Client: The target is a nuclear transport factor 2 family protein from Micrococcales.

Target sequence: MTTQLTIKDYLEITDLKARYFQYVDSKDWKLLPELFTLDARFSGYAFDAAGTTNDFVDALSEFLDDTKSQHRGSMPRFRSLDSNRVRGIWSMNDYVTWEIDSRVYKSVPISGMYGINGYGFYEDEYLRTSGGWRISFSRLVRTRIDPLVGNPSTDPGYEFSAPDATWLDADV

Starting minibinder: MENLTDEESEAMIDAFVEEMKPRYNPALAESYKRISQMFVADQVSKGGVTRRGLKKFFKFLISLNV

Computed backbone of the complex, before any changes:
Amino acid sequence: MTTQLTIKDYLEITDLKARYFQYVDSKDWKLLPELFTLDARFSGYAFDAAGTTNDFVDALSEFLDDTKSQHRGSMPRFRSLDSNRVRGIWSMNDYVTWEIDSRVYKSVPISGMYGINGYGFYEDEYLRTSGGWRISFSRLVRTRIDPLVGNPSTDPGYEFSAPDATWLDADV
Amino acid sequence: MENLTDEESEAMIDAFVEEMKPRYNPALAESYKRISQMFVADQVSKGGVTRRGLKKFFKFLISLNV
Repeated sequence: MTTQLTIKDYLEITDLKARYFQYVDSKDWKLLPELFTLDARFSGYAFDAAGTTNDFVDALSEFLDDTKSQHRGSMPRFRSLDSNRVRGIWSMNDYVTWEIDSRVYKSVPISGMYGINGYGFYEDEYLRTSGGWRISFSRLVRTRIDPLVGNPSTDPGYEFSAPDATWLDADV
Repeated sequence: MENLTDEESEAMIDAFVEEMKPRYNPALAESYKRISQMFVADQVSKGGVTRRGLKKFFKFLISLNV
């Protein structure tokens, strides 16, 4: 019998993963590593070297810096392994685009390919630390990529922005 | 660089897909096959596809796992 996840842990882990999506899409490469254990492991992502948190963030930033992205996770399912470890499955969608003058667009070999829609799952493990929950393992299980090809009437570029970092801190 | 024949490009795509199946979800391997075939058709329409070009494209597909 598995230990049931508490409501408090559920809320904290969902907030943790929500911050992952926000930091990736806002390119907050200084805050992103803080969501993980120092020795976190990764699978299914672009780099194939056995690396940890800083290697992962470096690889993400190298590709994503010249793009605009929306990474989304939804409908999480969790299972406690013990009082300090939880596994989760998220449904995953992403939308990644690049401008016509970007390095990515110039290197893409299919004419007019300006982005992708991606589909799959995140298979994560979370570890309770003295500083709160952290991601200790993440596997991208990408099941489909749809290239975005054509002549959009306007560039799908939009102003890159992050939410107000203090919005949730309303203690006044 | 010499252009690949249709048989050579398809063989390279099949080899890439088989290499990716144990590493990634099998459904993604089928998506990779479809996208690689789109790339080859595009390149043939522009004068042909080289071995180096197709290998670079496979690396691009892997880079999308972000």

Consultant: Every structure and effect on binding here is computed rather than measured.

Client: How does the binder fare with Arg23Lys/Ser63Gly?

Consultant: It ranks about the same, so the starting design remains our baseline. In helix 1, Lys23 drops arginine's salt bridge to target Asp48; in helix 3, Gly63 only grazes target Phe63, where serine rested. Neither original contact seems essential.

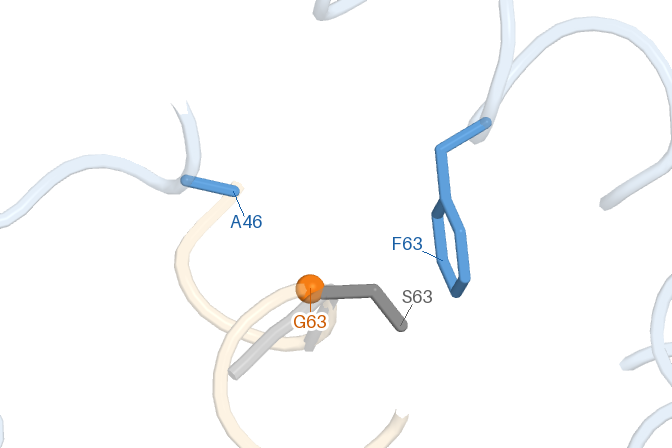
Ser63Gly beside target Ala46 and Phe63, with the old side chain gray, the new orange and target residues blue. The close-ups each come from a single predicted structure, whose polar contacts are dashed; some don't hold up in repeat predictions, and the text doesn't count them.

Client: What about Phe57Tyr/Val66Gln?

Consultant: That design ranks worse. Tyr57 in helix 3 loosens its contact with target Ile110. Terminal Gln66 still meets target Leu60, Phe63 and Leu64 but loses its backbone hydrogen bond to target His71. Both mutations bring polar groups to greasy surfaces, so either could be responsible.

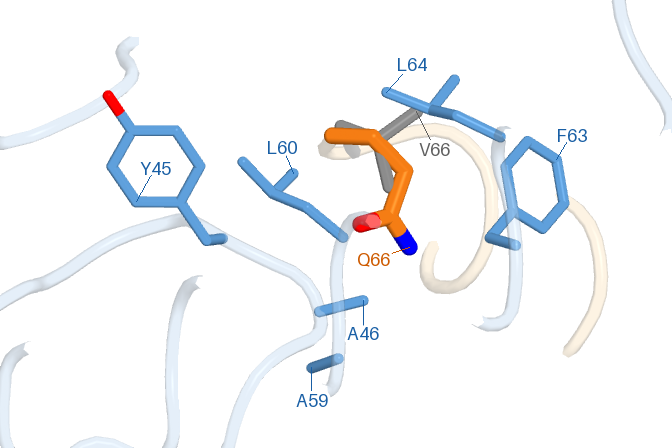
Val66Gln with target Leu60, Phe63 and Leu64.

Client: And Ala11Glu/Ala27Pro?

Consultant: It is predicted to destabilize the complex. Position 11 in helix 1 makes no lasting target contact, and position 27 in helix 2 brushes target Thr143 either way. Binder Arg34 loses a hydrogen bond to target Ile145, but the contacts give no clear cause.

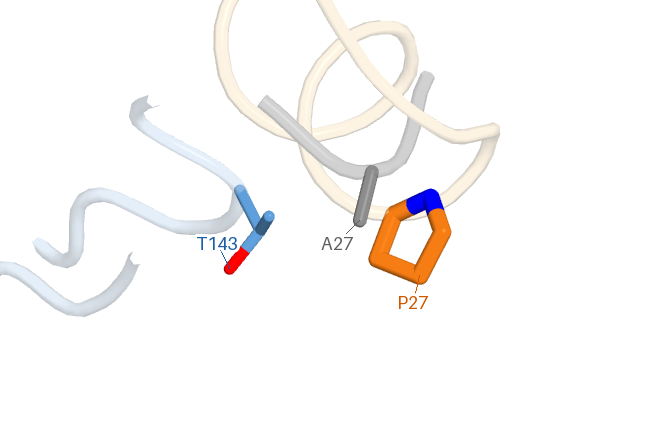
Ala27Pro near target Thr143, with the old binder laid onto the new pose.

Client: What does Ser31His/Asp42Asn do?

Consultant: It ranks far lower, and the model cannot place the binder reliably. In the baseline's helix 2, Ser31 hydrogen-bonds to the backbone of target Ile145, and Asp42 lies against target Ile110. Histidine may be too bulky for serine's place, though neither mutation is tested alone.

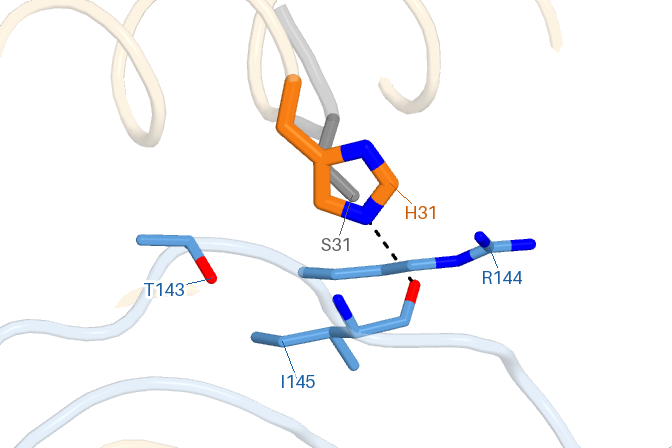
Ser31His with target Thr143, Arg144 and Ile145.

Client: How about Ile62Met/Val66Ser?

Consultant: This is expected to be a much weaker binder. Position 62 in helix 3 skims target Ala46 as before, but Ser66 gives up valine's packing against target Leu60, Phe63 and Leu64, and the hydrogen bond to target His71. Together with the glutamine result, that suggests this patch prefers a hydrophobic side chain.

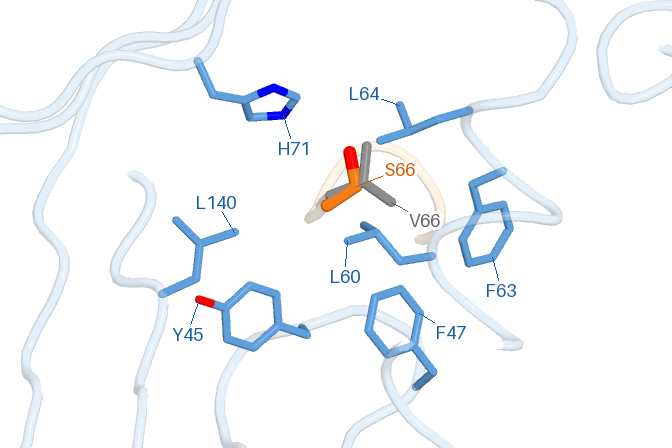
Val66Ser among target Leu60, Phe63, Leu64 and His71.

Client: And Gln43Glu/Leu64Tyr?

Consultant: It ranks far worse, with no dependable bound structure. Gln43 in helix 2 hardly reaches target Pro109, whereas binder Leu64 in helix 3 nestles among target Phe63, Trp98, Ile116 and Ile145. That hydrophobic pocket may not accommodate tyrosine's ring and hydroxyl.

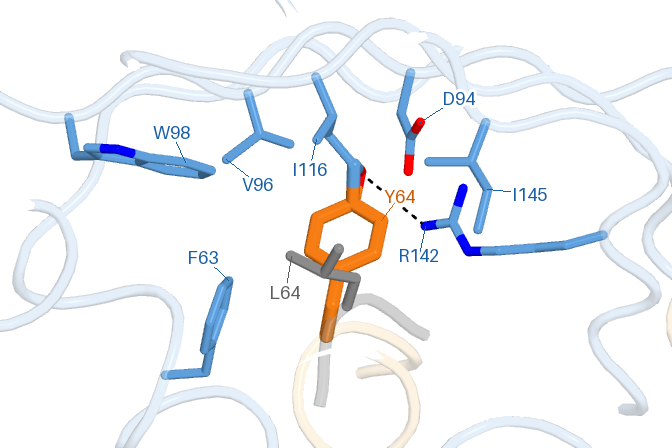
Leu64Tyr with target Phe63, Trp98, Ile116 and Ile145.

Client: What happens with Glu30Arg/Ile35Leu?

Consultant: These helix 2 mutations are predicted to stabilize the complex, and both enter the baseline. Position 30 has no persistent target contact before or after, and Leu35 meets target Ile145 and Pro147 as isoleucine does. Leucine's shape or greater helix propensity may help, as may the charge reversal; their effects cannot be separated.

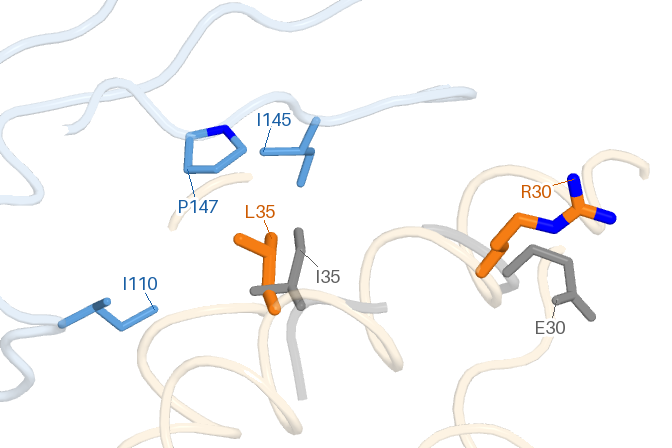
Ile35Leu and Glu30Arg with target Ile110, Ile145 and Pro147.

Client: How does Ala27Ser/Lys56Phe compare?

Consultant: It ranks lower than the new baseline. Position 27 now rests on target Thr143 as either residue, and position 56 in helix 3 stays off the target. The contacts don't explain the decline.

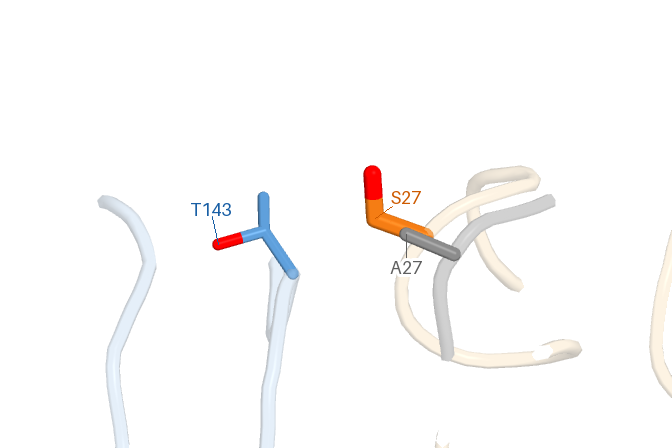
Ala27Ser beside target Thr143.

Client: And Ala27Glu/Leu64Phe?

Consultant: By the model, it is less likely to bind. Glu27 eases away from target Thr143, while Phe64 keeps leucine's partners and adds target Met113. Touching more residues need not mean fitting better: the ring may crowd the pocket, or glutamate may carry the cost.

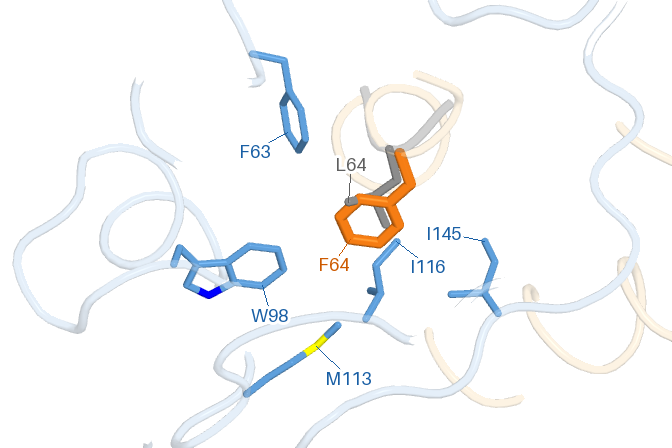
Leu64Phe with target Phe63, Trp98, Met113, Ile116 and Ile145.

Client: What about Arg23Glu/Leu28Tyr?

Consultant: A large destabilization is predicted. Position 23 has no stable target partner in this baseline or the mutant. Leu28 in helix 2 lies along target Arg142, Thr143 and Ile145, bonding backbone to backbone with Thr143. Tyr28 meets only target Val141 and Arg142 and loses that bond, while binder Asp42 and Lys46 lose theirs to target Ser111. The larger ring may unseat the helix.

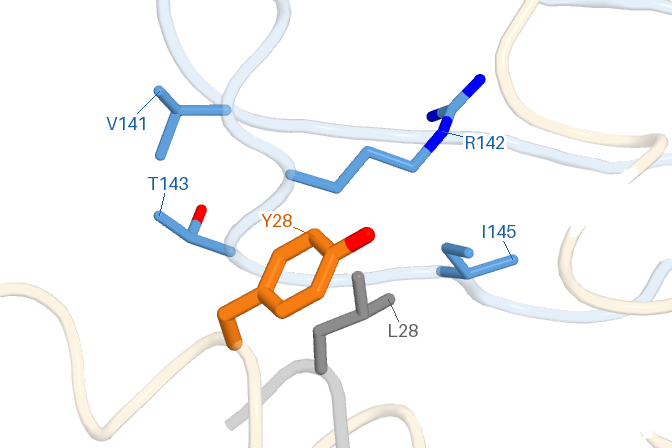
Leu28Tyr with target Val141, Arg142, Thr143 and Ile145.

Client: And Met38Val/Phe39Trp?

Consultant: The ranking is essentially unchanged, and the baseline stays. In helix 2, the shorter Val38 no longer reaches target Pro147, while Trp39 keeps the packing against target Pro109 and Ile110 and donates a hydrogen bond to Pro109's backbone. The bonds to target Ser111 disappear, so gains and losses may cancel.

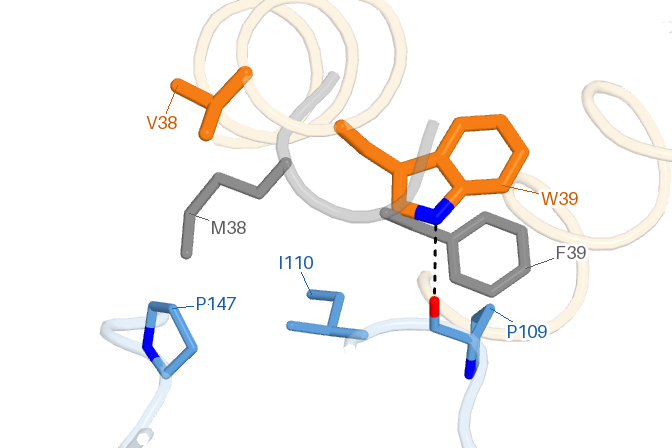
Phe39Trp and Met38Val with target Pro109, Ile110 and Pro147.

Client: How does Arg23Thr/Phe57Ile do?

Consultant: It is expected to be a weaker binder. Position 23 remains unengaged. Ile57 loses phenylalanine's contact with target Ile110 and only grazes target Val108, and neighboring contacts rearrange. Since the tyrosine design also ranks lower, phenylalanine may offer the reach needed without added polarity.

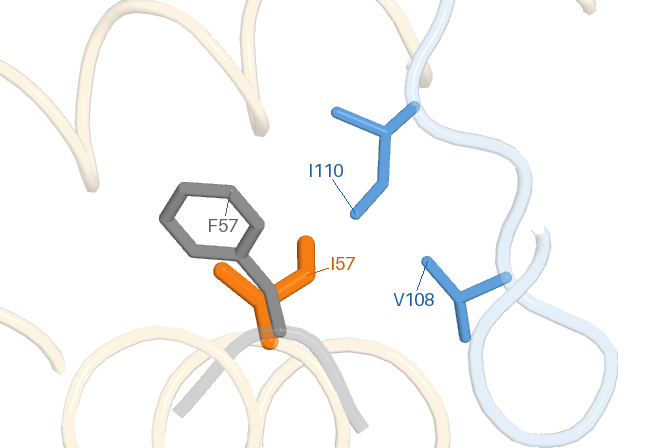
Phe57Ile near target Val108 and Ile110.

Client: What of Ala27Asp/Leu35Phe?

Consultant: That design ranks far lower. Asp27 still rests on target Thr143, and Phe35 adds target Ile110 and Met113 to leucine's partners. The ring may overfill the space, or aspartate may suit its site poorly.

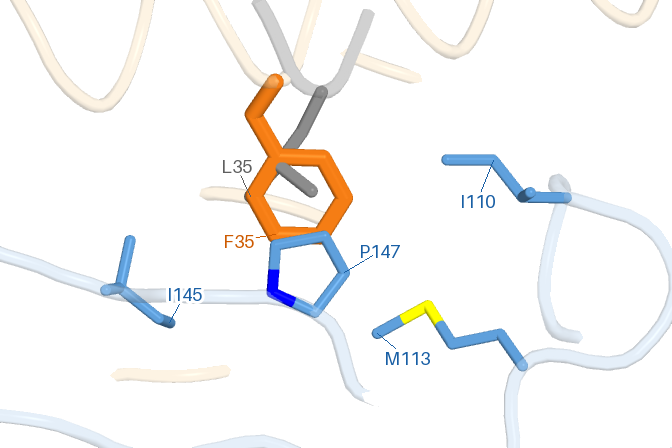
Leu35Phe with target Ile110, Met113, Ile145 and Pro147.

Client: And Arg23Gln/Asn65Arg?

Consultant: The model makes it less likely to bind. Gln23 stays off the target. In the binder's tail, Arg65 keeps the backbone bond to target Ala46 and reaches target Gly44, but loses asparagine's hydrogen bond to target Arg142. A positive charge is plausibly a poor neighbor for that arginine.

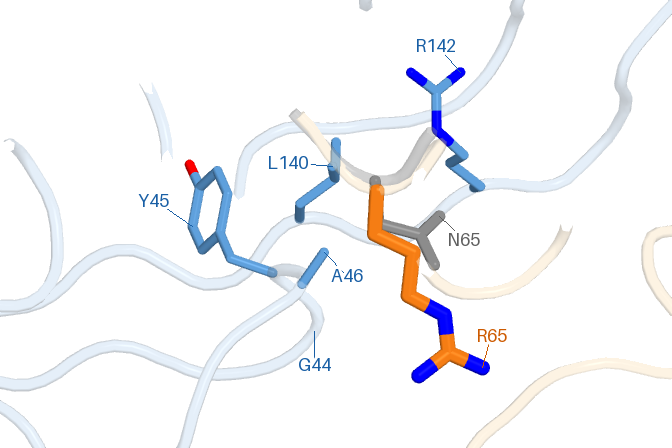
Asn65Arg with target Gly44, Tyr45, Ala46 and Arg142.

Client: What does Tyr32His/Phe60Val give?

Consultant: It ranks worse. His32 in helix 2 loses a faint contact with target Ile145. In helix 3, Phe60 spans target Trp98, Val108 and Met113, whereas valine meets only target Ser107 and Val108. Losing the ring's broad hydrophobic contact is a likely cost.

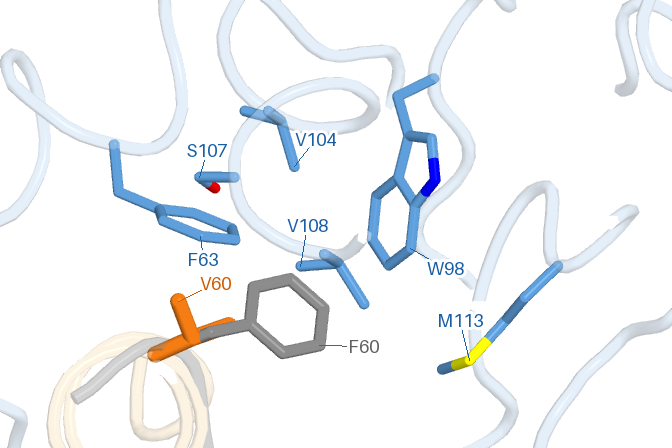
Phe60Val with target Trp98, Ser107, Val108 and Met113.

Client: And Arg23Tyr/Phe60Tyr?

Consultant: This is predicted to destabilize the complex greatly. Tyr23 finds no steady partner, and Tyr60 retains only glancing contact with target Trp98, Val108 and Met113. An aromatic ring alone seems insufficient; the hydroxyl may keep it from settling into this nonpolar site.

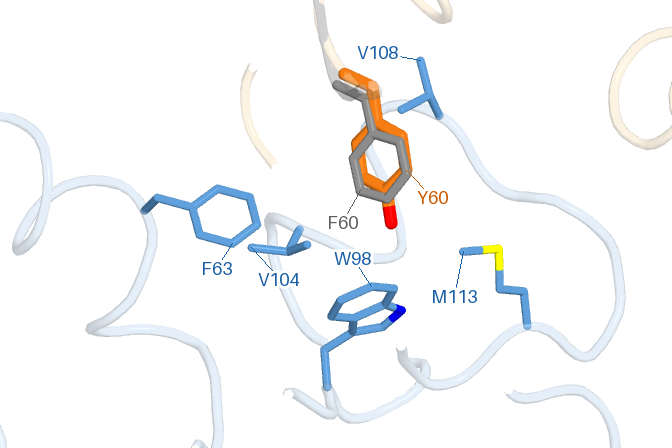
Phe60Tyr with target Trp98, Val104, Val108 and Met113.

Client: How about Met1Glu/Glu10Gln?

Consultant: It ranks higher, and both mutations join the baseline. Neither the N-terminal residue nor position 10 in helix 1 holds a target contact before or after, so the interface offers no explanation. An effect on the binder's own charge distribution is possible.

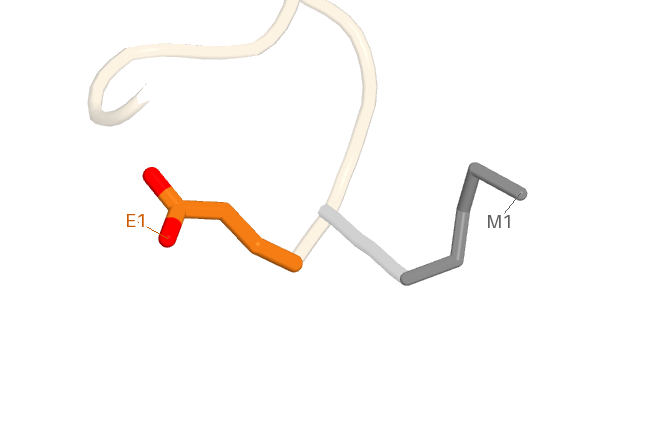
Met1Glu, with no target residue close enough to draw.

Client: And Ala27Gln/Leu64Phe?

Consultant: It ranks far worse than that baseline. Gln27 keeps the contact with target Thr143, and Phe64 again adds target Met113. Every aromatic replacement of binder Leu64 accompanies a decline, suggesting limited room, though both phenylalanine designs also replace Ala27.

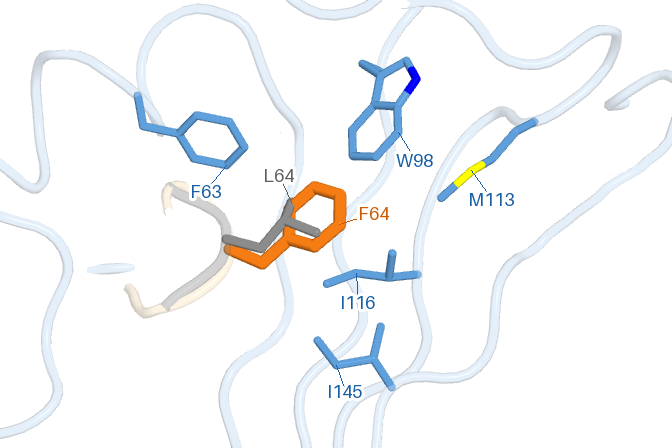
Leu64Phe among target Phe63, Trp98, Met113, Ile116 and Ile145.

Client: Which design is best overall?

Consultant: The one carrying Met1Glu/Glu10Gln/Glu30Arg/Ile35Leu. It ranks far better than the start, and its interface is predicted with confidence.

Final sequence: EENLTDEESQAMIDAFVEEMKPRYNPALARSYKRLSQMFVADQVSKGGVTRRGLKKFFKFLISLNV

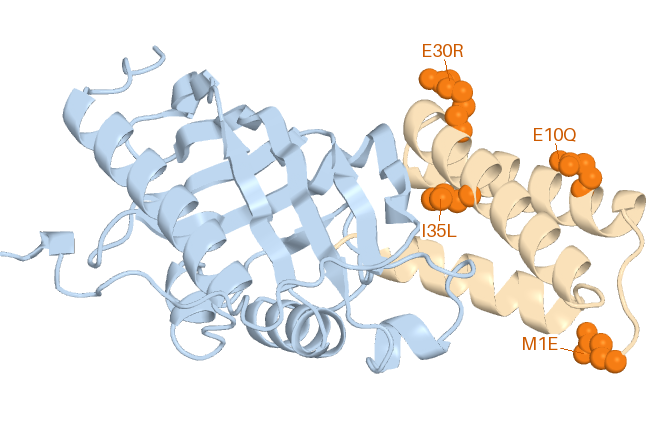
The whole final complex, with the target pale blue, the binder pale orange and side chains that differ from the start as orange spheres.

Client: So what does this target want from a binder?

Consultant: The predictions favor closely sized hydrophobic side chains, though paired mutations make each assignment an inference. On binder helix 2, they favor leucine at 28 and 35, along the target strand from Arg142 to Pro147, with a small alanine at 27 and a serine at 31 that bonds to the strand's backbone. On helix 3, they favor phenylalanine at 57 against target Ile110, phenylalanine at 60 against target Trp98 and Met113, and leucine at 64 in the pocket of target Phe63, Trp98, Ile116 and Ile145. In the tail, they favor Asn65 bonding to target Arg142 and Val66 covering target Leu60, Phe63 and Leu64.

Binder positions 38, 39 and 63 appear more tolerant, and mutations outside the interface can help. The predictions disfavor aromatic rings at 28, 31, 35 or 64, tyrosine or smaller branched residues at 57 or 60, arginine at 65, and polar side chains at 66.